Biochemist: The target is the DUF6572 domain-containing protein from Xanthomonadaceae, and the binder is an antibody Fv with a heavy and a light chain, each numbered sequentially.

Target: MSEFDLDNKHPIPDLGVIDVNSVKKDAGAELHIVIATPLQADERSLERLIRKIEAYLGYIQSDEYSRQCGTPSASTTRIVVDIHPESDRMAFELLSRSRDWVTDNGATLVVAPLDLTPLQ

Starting design, heavy chain and then light: VH: QVHLVQSGSELKKPGASVKVSCKASGYNIRRSLLKWVRQAPGQGLEWMGWILPKFDLPAYAQGFTGRFVFSLDTSVDTAFLEISSLKTEDTGIYYCATDPPDEGSGGLFAFDGKEVWGRGTLVTVSS VL: QSVLTQPPSASGTPGQSVNISCSGSSSNIANQDVYWYQQLPGTAPKLLIYRDDKRASGVPDRFSGSKSDTSASLAISGLRSEDEADYYCATDFDSDNPGLFGGGTKLTVL

Predicted structure:
Amino acid sequence: MSEFDLDNKHPIPDLGVIDVNSVKKDAGAELHIVIATPLQADERSLERLIRKIEAYLGYIQSDEYSRQCGTPSASTTRIVVDIHPESDRMAFELLSRSRDWVTDNGATLVVAPLDLTPLQ
Amino acid sequence: QVHLVQSGSELKKPGASVKVSCKASGYNIRRSLLKWVRQAPGQGLEWMGWILPKFDLPAYAQGFTGRFVFSLDTSVDTAFLEISSLKTEDTGIYYCATDPPDEGSGGLFAFDGKEVWGRGTLVTVSS
Amino acid sequence: QSVLTQPPSASGTPGQSVNISCSGSSSNIANQDVYWYQQLPGTAPKLLIYRDDKRASGVPDRFSGSKSDTSASLAISGLRSEDEADYYCATDFDSDNPGLFGGGTKLTVL
Repeated sequence: MSEFDLDNKHPIPDLGVIDVNSVKKDAGAELHIVIATPLQADERSLERLIRKIEAYLGYIQSDEYSRQCGTPSASTTRIVVDIHPESDRMAFELLSRSRDWVTDNGATLVVAPLDLTPLQ
Repeated sequence: QVHLVQSGSELKKPGASVKVSCKASGYNIRRSLLKWVRQAPGQGLEWMGWILPKFDLPAYAQGFTGRFVFSLDTSVDTAFLEISSLKTEDTGIYYCATDPPDEGSGGLFAFDGKEVWGRGTLVTVSS
Repeated sequence: QSVLTQPPSASGTPGQSVNISCSGSSSNIANQDVYWYQQLPGTAPKLLIYRDDKRASGVPDRFSGSKSDTSASLAISGLRSEDEADYYCATDFDSDNPGLFGGGTKLTVL
């Protein structure tokens, strides 16, 4: 894992892991990218987002995924980006333009802004 | 070895247009973000913005959102900067820059301190 | 608006050390990565330092970067005549301003 791949202070801290993997019995999988603090539009942040998605696409095409979930497809495999709503508009635009890329690689990209309503 | 080869100097009159090219060699332009920088004569550096070629997605700094257009021809690994309605204050050197992935990298984008700059294109706007 | 402030000039003699300062604010230097660039006369800028204190590829270890609070510094030890250049600090930013450069420091080696 390179120094670029791990940065615990960044909104995308670890490029080498699946943040949350939710396998549904007989219904496929949801793979979550969790961006819990606002993602800015600096070059490094956008590159980390792209690299994170790329890593998820590589995982769904792996033997490990196939053993757990079966053959990936856009109808059964979802990459869900749980993203802080105060993230830069360019991050959302990048995600919007990534939909075809994700579909072409056997998944569906879902953008899910986090609900920041405080628990009190 | 990665190079950015920029087009030659331009001499223009106010009101004309110019299109500066930045040809990438040694890597695929779609694998890296490409930045544009202006330097007026005797002045410092100024970020103009960038383009993500994979997604045809430009971003412009404030002050560069009107007459300045970033575009691409990825079939020849070339980025373009077009400036319309040229003004004398547009005189300066225009640079492109990128931080391409290593040859052995299988992924998109890498930022690891290997940033490469073009040599710059001088645009002179005078009556 | 945010500004990165550098001294307009600095000087040293061969073999000495110099520091070039870059003053900013909590909205930039304190919370963003700091970069340093060298621009030799008549040439394109060259990246020296990225992410506050990491040397770019091929940059000798006599160049070093540091950051404290809202200030950053480029240190150059063992000065050589070839170090005579303009030096810029920079930060990354949000989409309203994709990058910010300091005003630059002209280093003279006497």

All structures here are computed models, and every verdict on binding comes from a computed estimate of the interface, not from a measurement. The first candidate carries three substitutions: heavy leucine 57 to valine, heavy phenylalanine 111 to aspartate and light arginine 51 to serine. What do the old residues touch, and how does it fare?

Structural biologist: The starting design is the working design here. In it, heavy Leu57 in CDR-H2 lies against target Met90, Leu94 and Arg97, and heavy Phe111 in CDR-H3 rests on target Phe4 and Glu47. Light Arg51 in CDR-L2 has a salt bridge with target Asp7 but sits near the like-charged target Arg44. The candidate is predicted to be strongly damaging, so the working design stays. The model finds no trustworthy placement, leaving no new contacts to read. Aspartate's negative charge near Glu47 may contribute, but the three changes can't be separated.

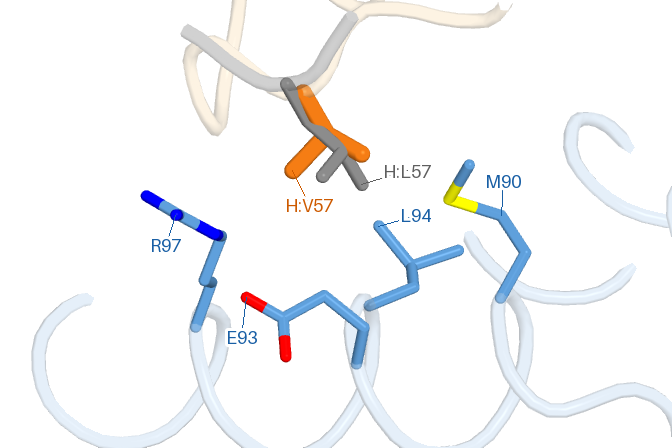
Heavy leucine 57 to valine, with the old side chain in gray, the new one in orange and target Met90, Glu93, Leu94 and Arg97 in blue. In every panel, a dashed line is a polar contact in that particular model; a bond that most other predictions lack is treated as absent in the text.

Biochemist: Next, a single substitution in CDR-L3: light phenylalanine 93 to lysine.

Structural biologist: Phe93 only skims target Ala41 and Asp42. The change is predicted to be tolerated, with no real gain or loss, and the working design is kept. Lys93 now rests on target Gln40, Ala41 and Asp42 and forms a salt bridge with target Asp88, while heavy Phe111 loses its contact with target Phe4. A positive charge suits this acidic spot, and the lost contact may offset the benefit.

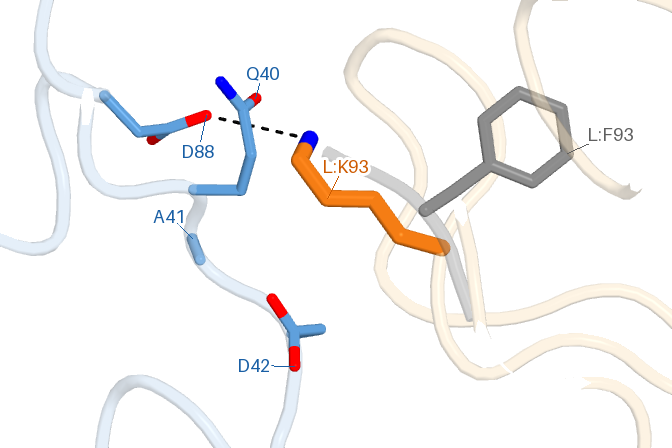
Light phenylalanine 93 to lysine, with target Gln40, Ala41, Asp42 and Asp88.

Biochemist: The next candidate combines heavy leucine 108 to asparagine, heavy phenylalanine 109 to glycine and light aspartate 33 to glutamate.

Structural biologist: In CDR-H3, Leu108 lies on target Ile50, Glu54 and Trp101, with a backbone hydrogen bond to Glu54. Phe109 lies on target Glu47 and Ile50, with a backbone hydrogen bond to Arg51. Light Asp33 in CDR-L1 just grazes target Arg44. Together the substitutions are predicted to be tolerated, about level with the working design, which remains. Asn108 only brushes target Phe4 and Arg51, and Gly109 holds nothing steadily. Glu33 gains a salt bridge with Arg44, which may make up for some of the lost packing.

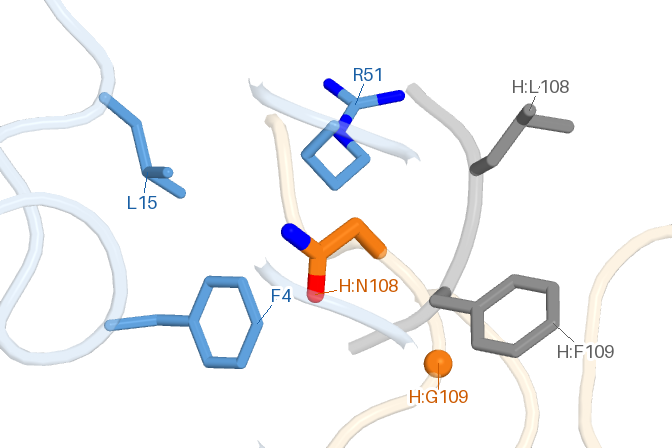
Heavy leucine 108 to asparagine and phenylalanine 109 to glycine, with the old binder laid onto the new pose and target Phe4, Leu15 and Arg51 drawn.

Biochemist: Now heavy phenylalanine 55 to serine, alone, in CDR-H2.

Structural biologist: Phe55 packs against target Ile50, Leu94, Arg97, Ser98 and Trp101, and its backbone hydrogen-bonds to Arg97. Replacing it is predicted to be strongly damaging, and the working design stands. The binder no longer has a dependable pose. Serine is small and polar, so it probably can't replace the packing of a large aromatic ring.

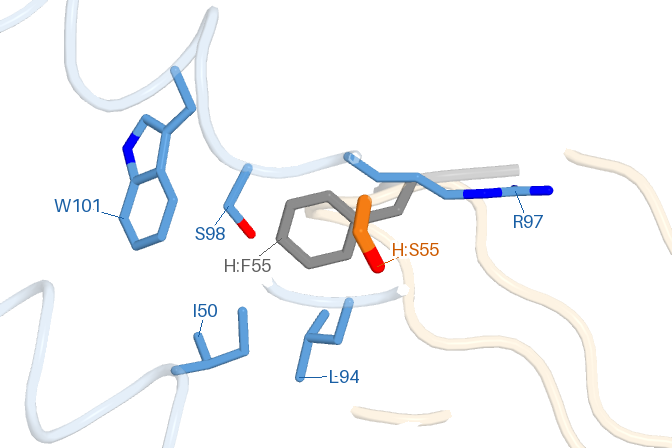
Heavy phenylalanine 55 to serine, with target Ile50, Leu94, Arg97, Ser98 and Trp101.

Biochemist: What about heavy leucine 33 to isoleucine, alanine 59 to methionine and phenylalanine 109 to leucine together?

Structural biologist: Leu33 in CDR-H1 packs on target Glu43, Ala59 in CDR-H2 lightly meets target Met90, and Phe109 covers target Glu47 and Ile50. The trio is predicted to be strongly damaging, and the working design is unchanged. No reliable pose survives. All three newcomers are hydrophobic, so polarity offers no explanation, and the contacts don't show which one is at fault.

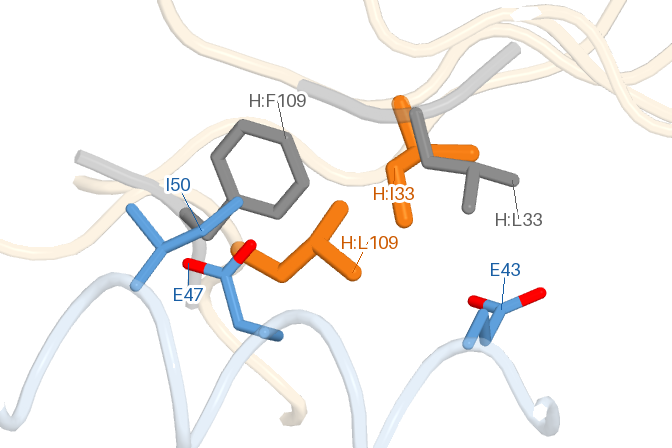
Heavy leucine 33 to isoleucine and phenylalanine 109 to leucine, with target Glu43, Glu47 and Ile50.

Biochemist: Another trio: heavy phenylalanine 55 to leucine, heavy alanine 110 to glutamate and light serine 95 to methionine.

Structural biologist: Phe55 has the broad packing already described, while heavy Ala110 in CDR-H3 and light Ser95 in CDR-L3 make no steady contact with the target. This candidate is predicted to be strongly damaging, so nothing carries forward. Again the model can't place the binder with confidence. Leucine is hydrophobic but lacks the ring, which may matter at 55, though the other two changes could share the blame.

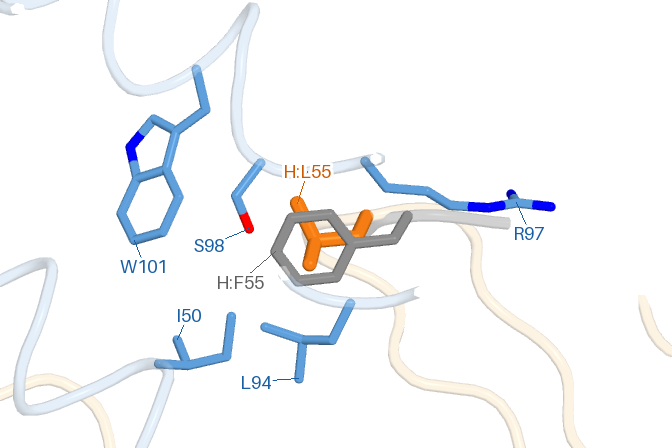
Heavy phenylalanine 55 to leucine, with target Ile50, Leu94, Arg97, Ser98 and Trp101.

Biochemist: Then heavy phenylalanine 111 to tyrosine, by itself.

Structural biologist: Phe111 sits on target Phe4 and Glu47. The substitution is predicted to be strongly damaging, and the working design holds. No pose can be trusted. The two side chains differ only by a hydroxyl, so the likely problem is that this site accommodates the added polar group poorly.

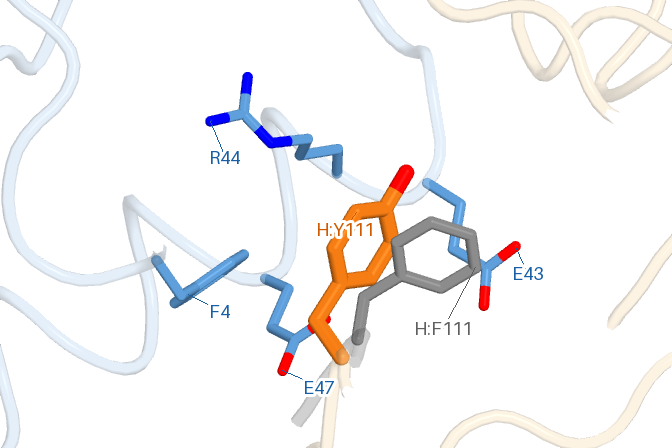
Heavy phenylalanine 111 to tyrosine, with target Phe4, Glu43, Arg44 and Glu47.

Biochemist: Next come three heavy-chain changes: aspartate 56 to glutamate, proline 58 to leucine and glycine 107 to asparagine.

Structural biologist: Asp56 in CDR-H2 hydrogen-bonds to target Arg97 through its backbone. Pro58, also in CDR-H2, has slight contact with target Met90, as does Gly107 in CDR-H3 with target Glu54. The set is predicted to be tolerated, with no meaningful change, and the working design stays. Glu56 keeps the backbone bond, Leu58 still only touches Met90 lightly, and Asn107 adds a faint contact with target Arg51. A bond made by the backbone can plausibly outlast a change of side chain.

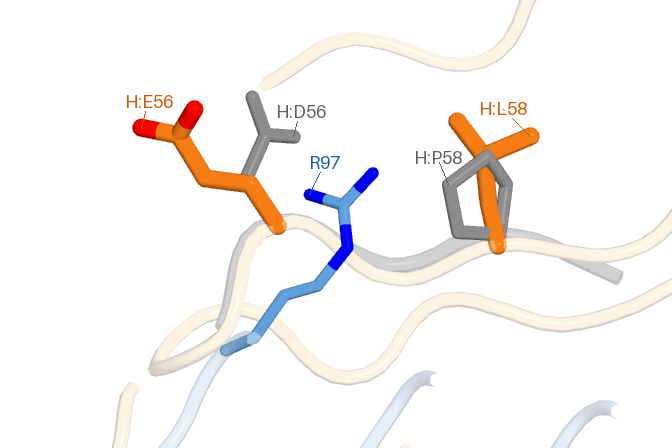
Heavy aspartate 56 to glutamate and proline 58 to leucine, with target Arg97.

Biochemist: Position 107 returns: heavy glycine 107 to tyrosine, with heavy alanine 110 to arginine and light asparagine 31 to arginine.

Structural biologist: Gly107 has its slight contact with target Glu54, while Ala110 and light Asn31, in CDR-L1, hold nothing steadily. The combination is predicted to be advantageous and becomes the working design. Tyr107 packs on target Arg51, and light Arg31 hydrogen-bonds to target Gln40. Heavy Phe111 leaves Phe4, packs on Glu43 and gains a backbone hydrogen bond to Glu47. Arg110 lies near the like-charged Arg51. The larger side chains probably add contact where there was little, but no single change can claim the gain.

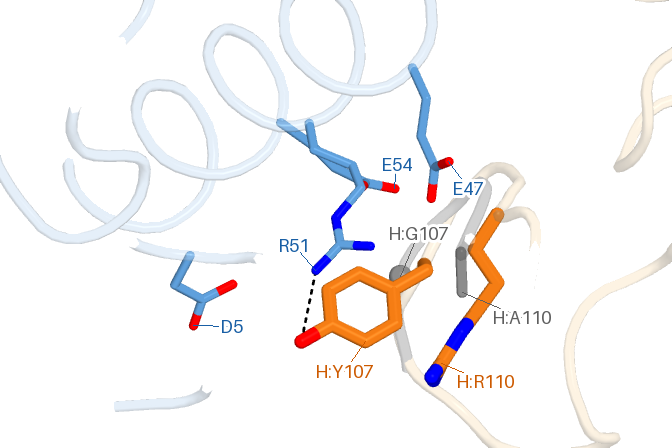
Heavy glycine 107 to tyrosine and alanine 110 to arginine, with target Asp5, Glu47, Arg51 and Glu54.

Biochemist: On that design, consider heavy leucine 57 to asparagine, heavy glycine 106 to aspartate and light serine 95 to glutamine.

Structural biologist: Leu57 now packs on target Met90, Glu93, Leu94 and Arg97. Gly106 in CDR-H3 lightly touches target Glu54, and light Ser95 hydrogen-bonds to target Asp88. The candidate is predicted to be strongly damaging and is dropped. It has no settled pose. Polar asparagine seems a poor match for Met90 and Leu94, but the other changes may also contribute.

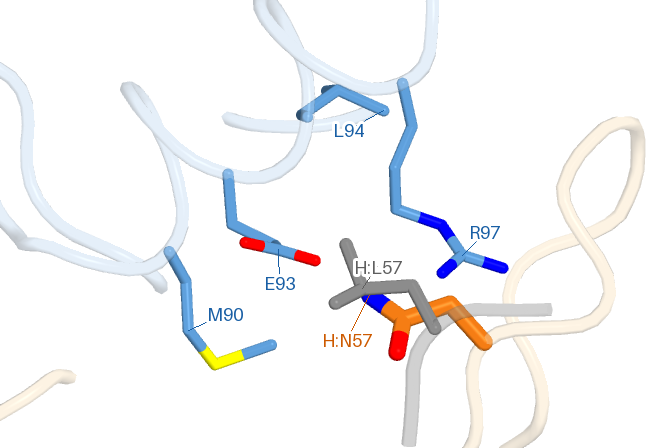
Heavy leucine 57 to asparagine, with target Met90, Glu93, Leu94 and Arg97.

Biochemist: Heavy phenylalanine 109 to leucine now comes alone.

Structural biologist: Phe109 packs on target Glu47 and Ile50. The substitution is predicted to be advantageous and is carried forward. Leu109 keeps both contacts and adds target Leu46. Elsewhere, light Gln32 now packs on Asp42 and light Phe93 on Gln40 and Asp88, while heavy Leu33 loses Glu43 and light Ser95 its backbone bond to Asp88. Leucine probably suits the aliphatic Leu46 and Ile50. It failed earlier only in company and in a different working design, so that result doesn't count against it alone.

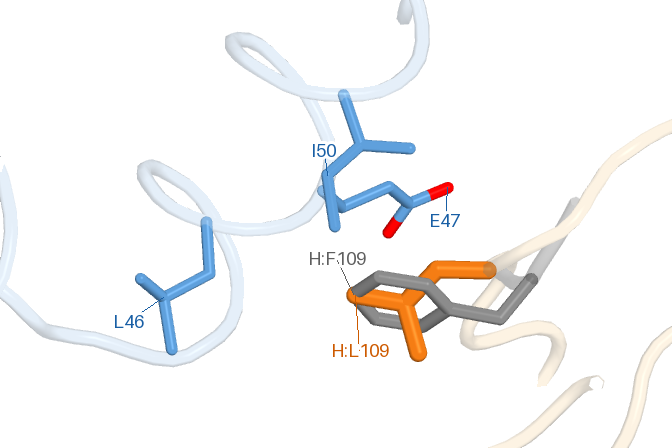
Heavy phenylalanine 109 to leucine, with target Leu46, Glu47 and Ile50.

Biochemist: In CDR-L1, light glutamine 32 to phenylalanine?

Structural biologist: Gln32 packs on target Asp42. The change is predicted to be advantageous, and it joins the working design. Phe32 covers both Gln40 and Asp42, probably because its ring offers more surface. Light Asp33 also gains a salt bridge with target Arg44, and light Arg51 one with target Glu47, while heavy Tyr107 gives up a hydrogen bond to target Arg51.

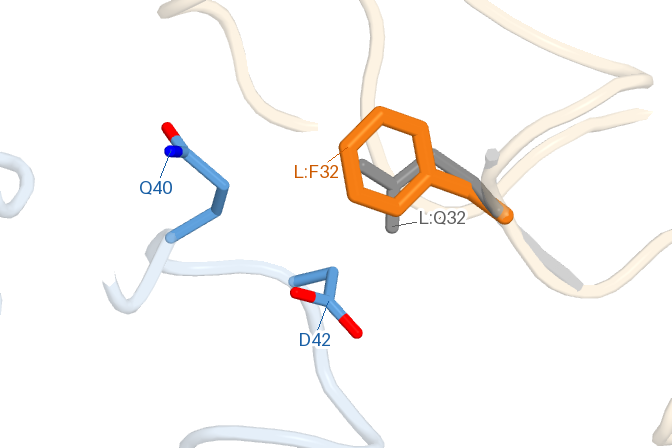
Light glutamine 32 to phenylalanine, with target Gln40 and Asp42.

Biochemist: In CDR-L3, light aspartate 92 to leucine.

Structural biologist: Asp92 packs on target Asp42 and Glu43, and its side chain hydrogen-bonds to the backbone of Glu43, despite the like charges nearby. Its replacement is predicted to be strongly damaging, and the working design is retained. The pose is no longer credible. Leucine's side chain can't form that hydrogen bond, which probably outweighs any relief from charge repulsion.

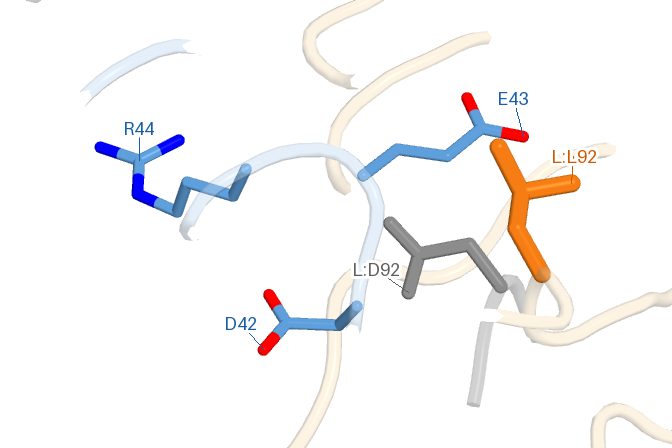
Light aspartate 92 to leucine, with the variant laid onto the earlier design's pose and target Asp42, Glu43 and Arg44 drawn.

Biochemist: Now heavy phenylalanine 111 to tyrosine, light aspartate 33 to serine and light aspartate 92 to glycine together.

Structural biologist: Phe111 packs on target Glu43 and Glu47, with a backbone hydrogen bond to Glu47. Light Asp33 has its salt bridge with Arg44, and light Asp92 its bond to the Glu43 backbone. The candidate is predicted to be strongly damaging, and the working design remains. No placement is convincing. Neither serine nor glycine carries the charge needed for Arg44 or the side-chain bond to Glu43, but the three effects can't be separated.

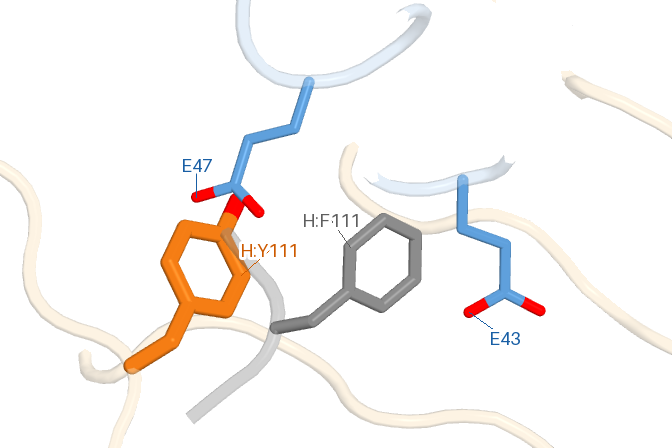
Heavy phenylalanine 111 to tyrosine, with the variant laid onto the earlier design's pose and target Glu43 and Glu47 drawn.

Biochemist: And heavy aspartate 56 to glutamate, heavy leucine 108 to alanine and light phenylalanine 93 to glutamine?

Structural biologist: Asp56 has its backbone bond to Arg97. Leu108 packs on target Ile50, Glu54 and Trp101, and light Phe93 on Gln40, Ala41 and Asp42. The trio is predicted to be strongly damaging, leaving the working design in place. The pose shifts: Glu56 keeps its bond, Ala108 has no steady contact, and Gln93 only skims Ala41 and Asp42. Light Asp92 also loses its bond to Glu43. Lost packing from the smaller alanine is a likely factor, but not an isolated one.

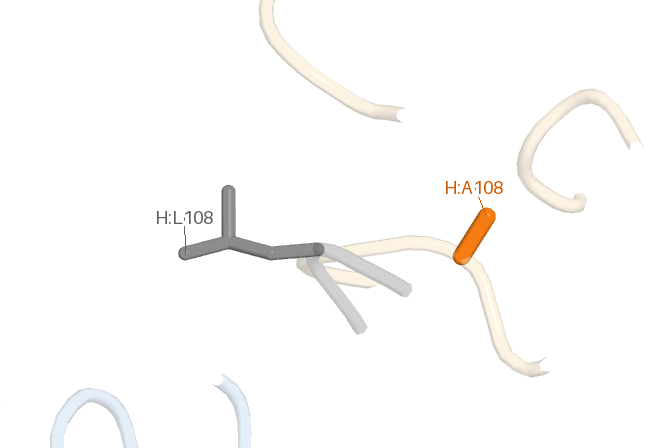
Heavy leucine 108 to alanine, with the old binder laid onto the new pose and no target residue close enough to be drawn.

Biochemist: Which design ends up best?

Structural biologist: The one carrying heavy Tyr107, Leu109 and Arg110 with light Arg31 and Phe32. Against the starting design, it is predicted to be strongly advantageous.

Final design, heavy chain and then light: VH: QVHLVQSGSELKKPGASVKVSCKASGYNIRRSLLKWVRQAPGQGLEWMGWILPKFDLPAYAQGFTGRFVFSLDTSVDTAFLEISSLKTEDTGIYYCATDPPDEGSGYLLRFDGKEVWGRGTLVTVSS VL: QSVLTQPPSASGTPGQSVNISCSGSSSNIARFDVYWYQQLPGTAPKLLIYRDDKRASGVPDRFSGSKSDTSASLAISGLRSEDEADYYCATDFDSDNPGLFGGGTKLTVL

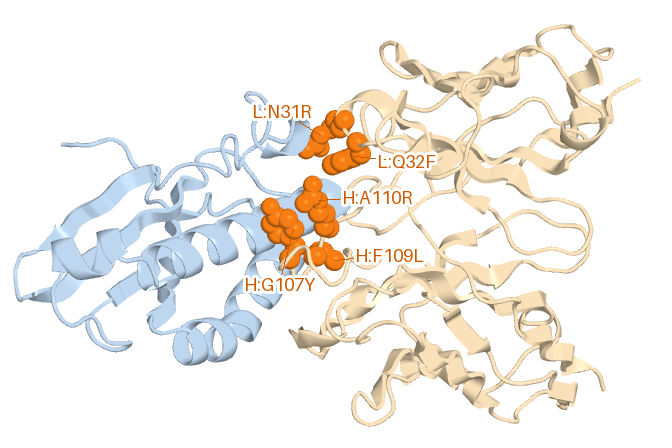
The whole final complex, with the target in pale blue, the binder in pale orange and the side chains that differ from the start as orange spheres.

Biochemist: What does this target want from a binder?

Structural biologist: The predictions favor a hydrophobic heavy-chain core. Position 55 wants a large aromatic against Ile50, Leu94 and Trp101: serine fails alone, and leucine fails in company. Position 111 wants phenylalanine, since tyrosine fails even alone. Leucine looks best at 57, though valine and asparagine were tried there only alongside other changes. At 109 leucine helps, yet glycine was tolerated in an early combination. The need for leucine at 108 is less certain: asparagine was tolerated in that same combination, while alanine appeared in a failing one.

On the light chain, the predictions favor an aromatic at 32 and aspartate at 92, where a hydrogen bond to the Glu43 backbone seems to matter more than nearby like charge. Position 93 accepts phenylalanine or lysine. Heavy Lys35 and light Lys54 form salt bridges with target Glu43 and Glu3, a sensible match of charges, though neither was varied. Heavy 56 accepts glutamate in one combination, as its contact comes from the backbone. What to avoid, then, is shrinking or adding polarity to the core at 55 and 111, and giving up the aspartate at light 92.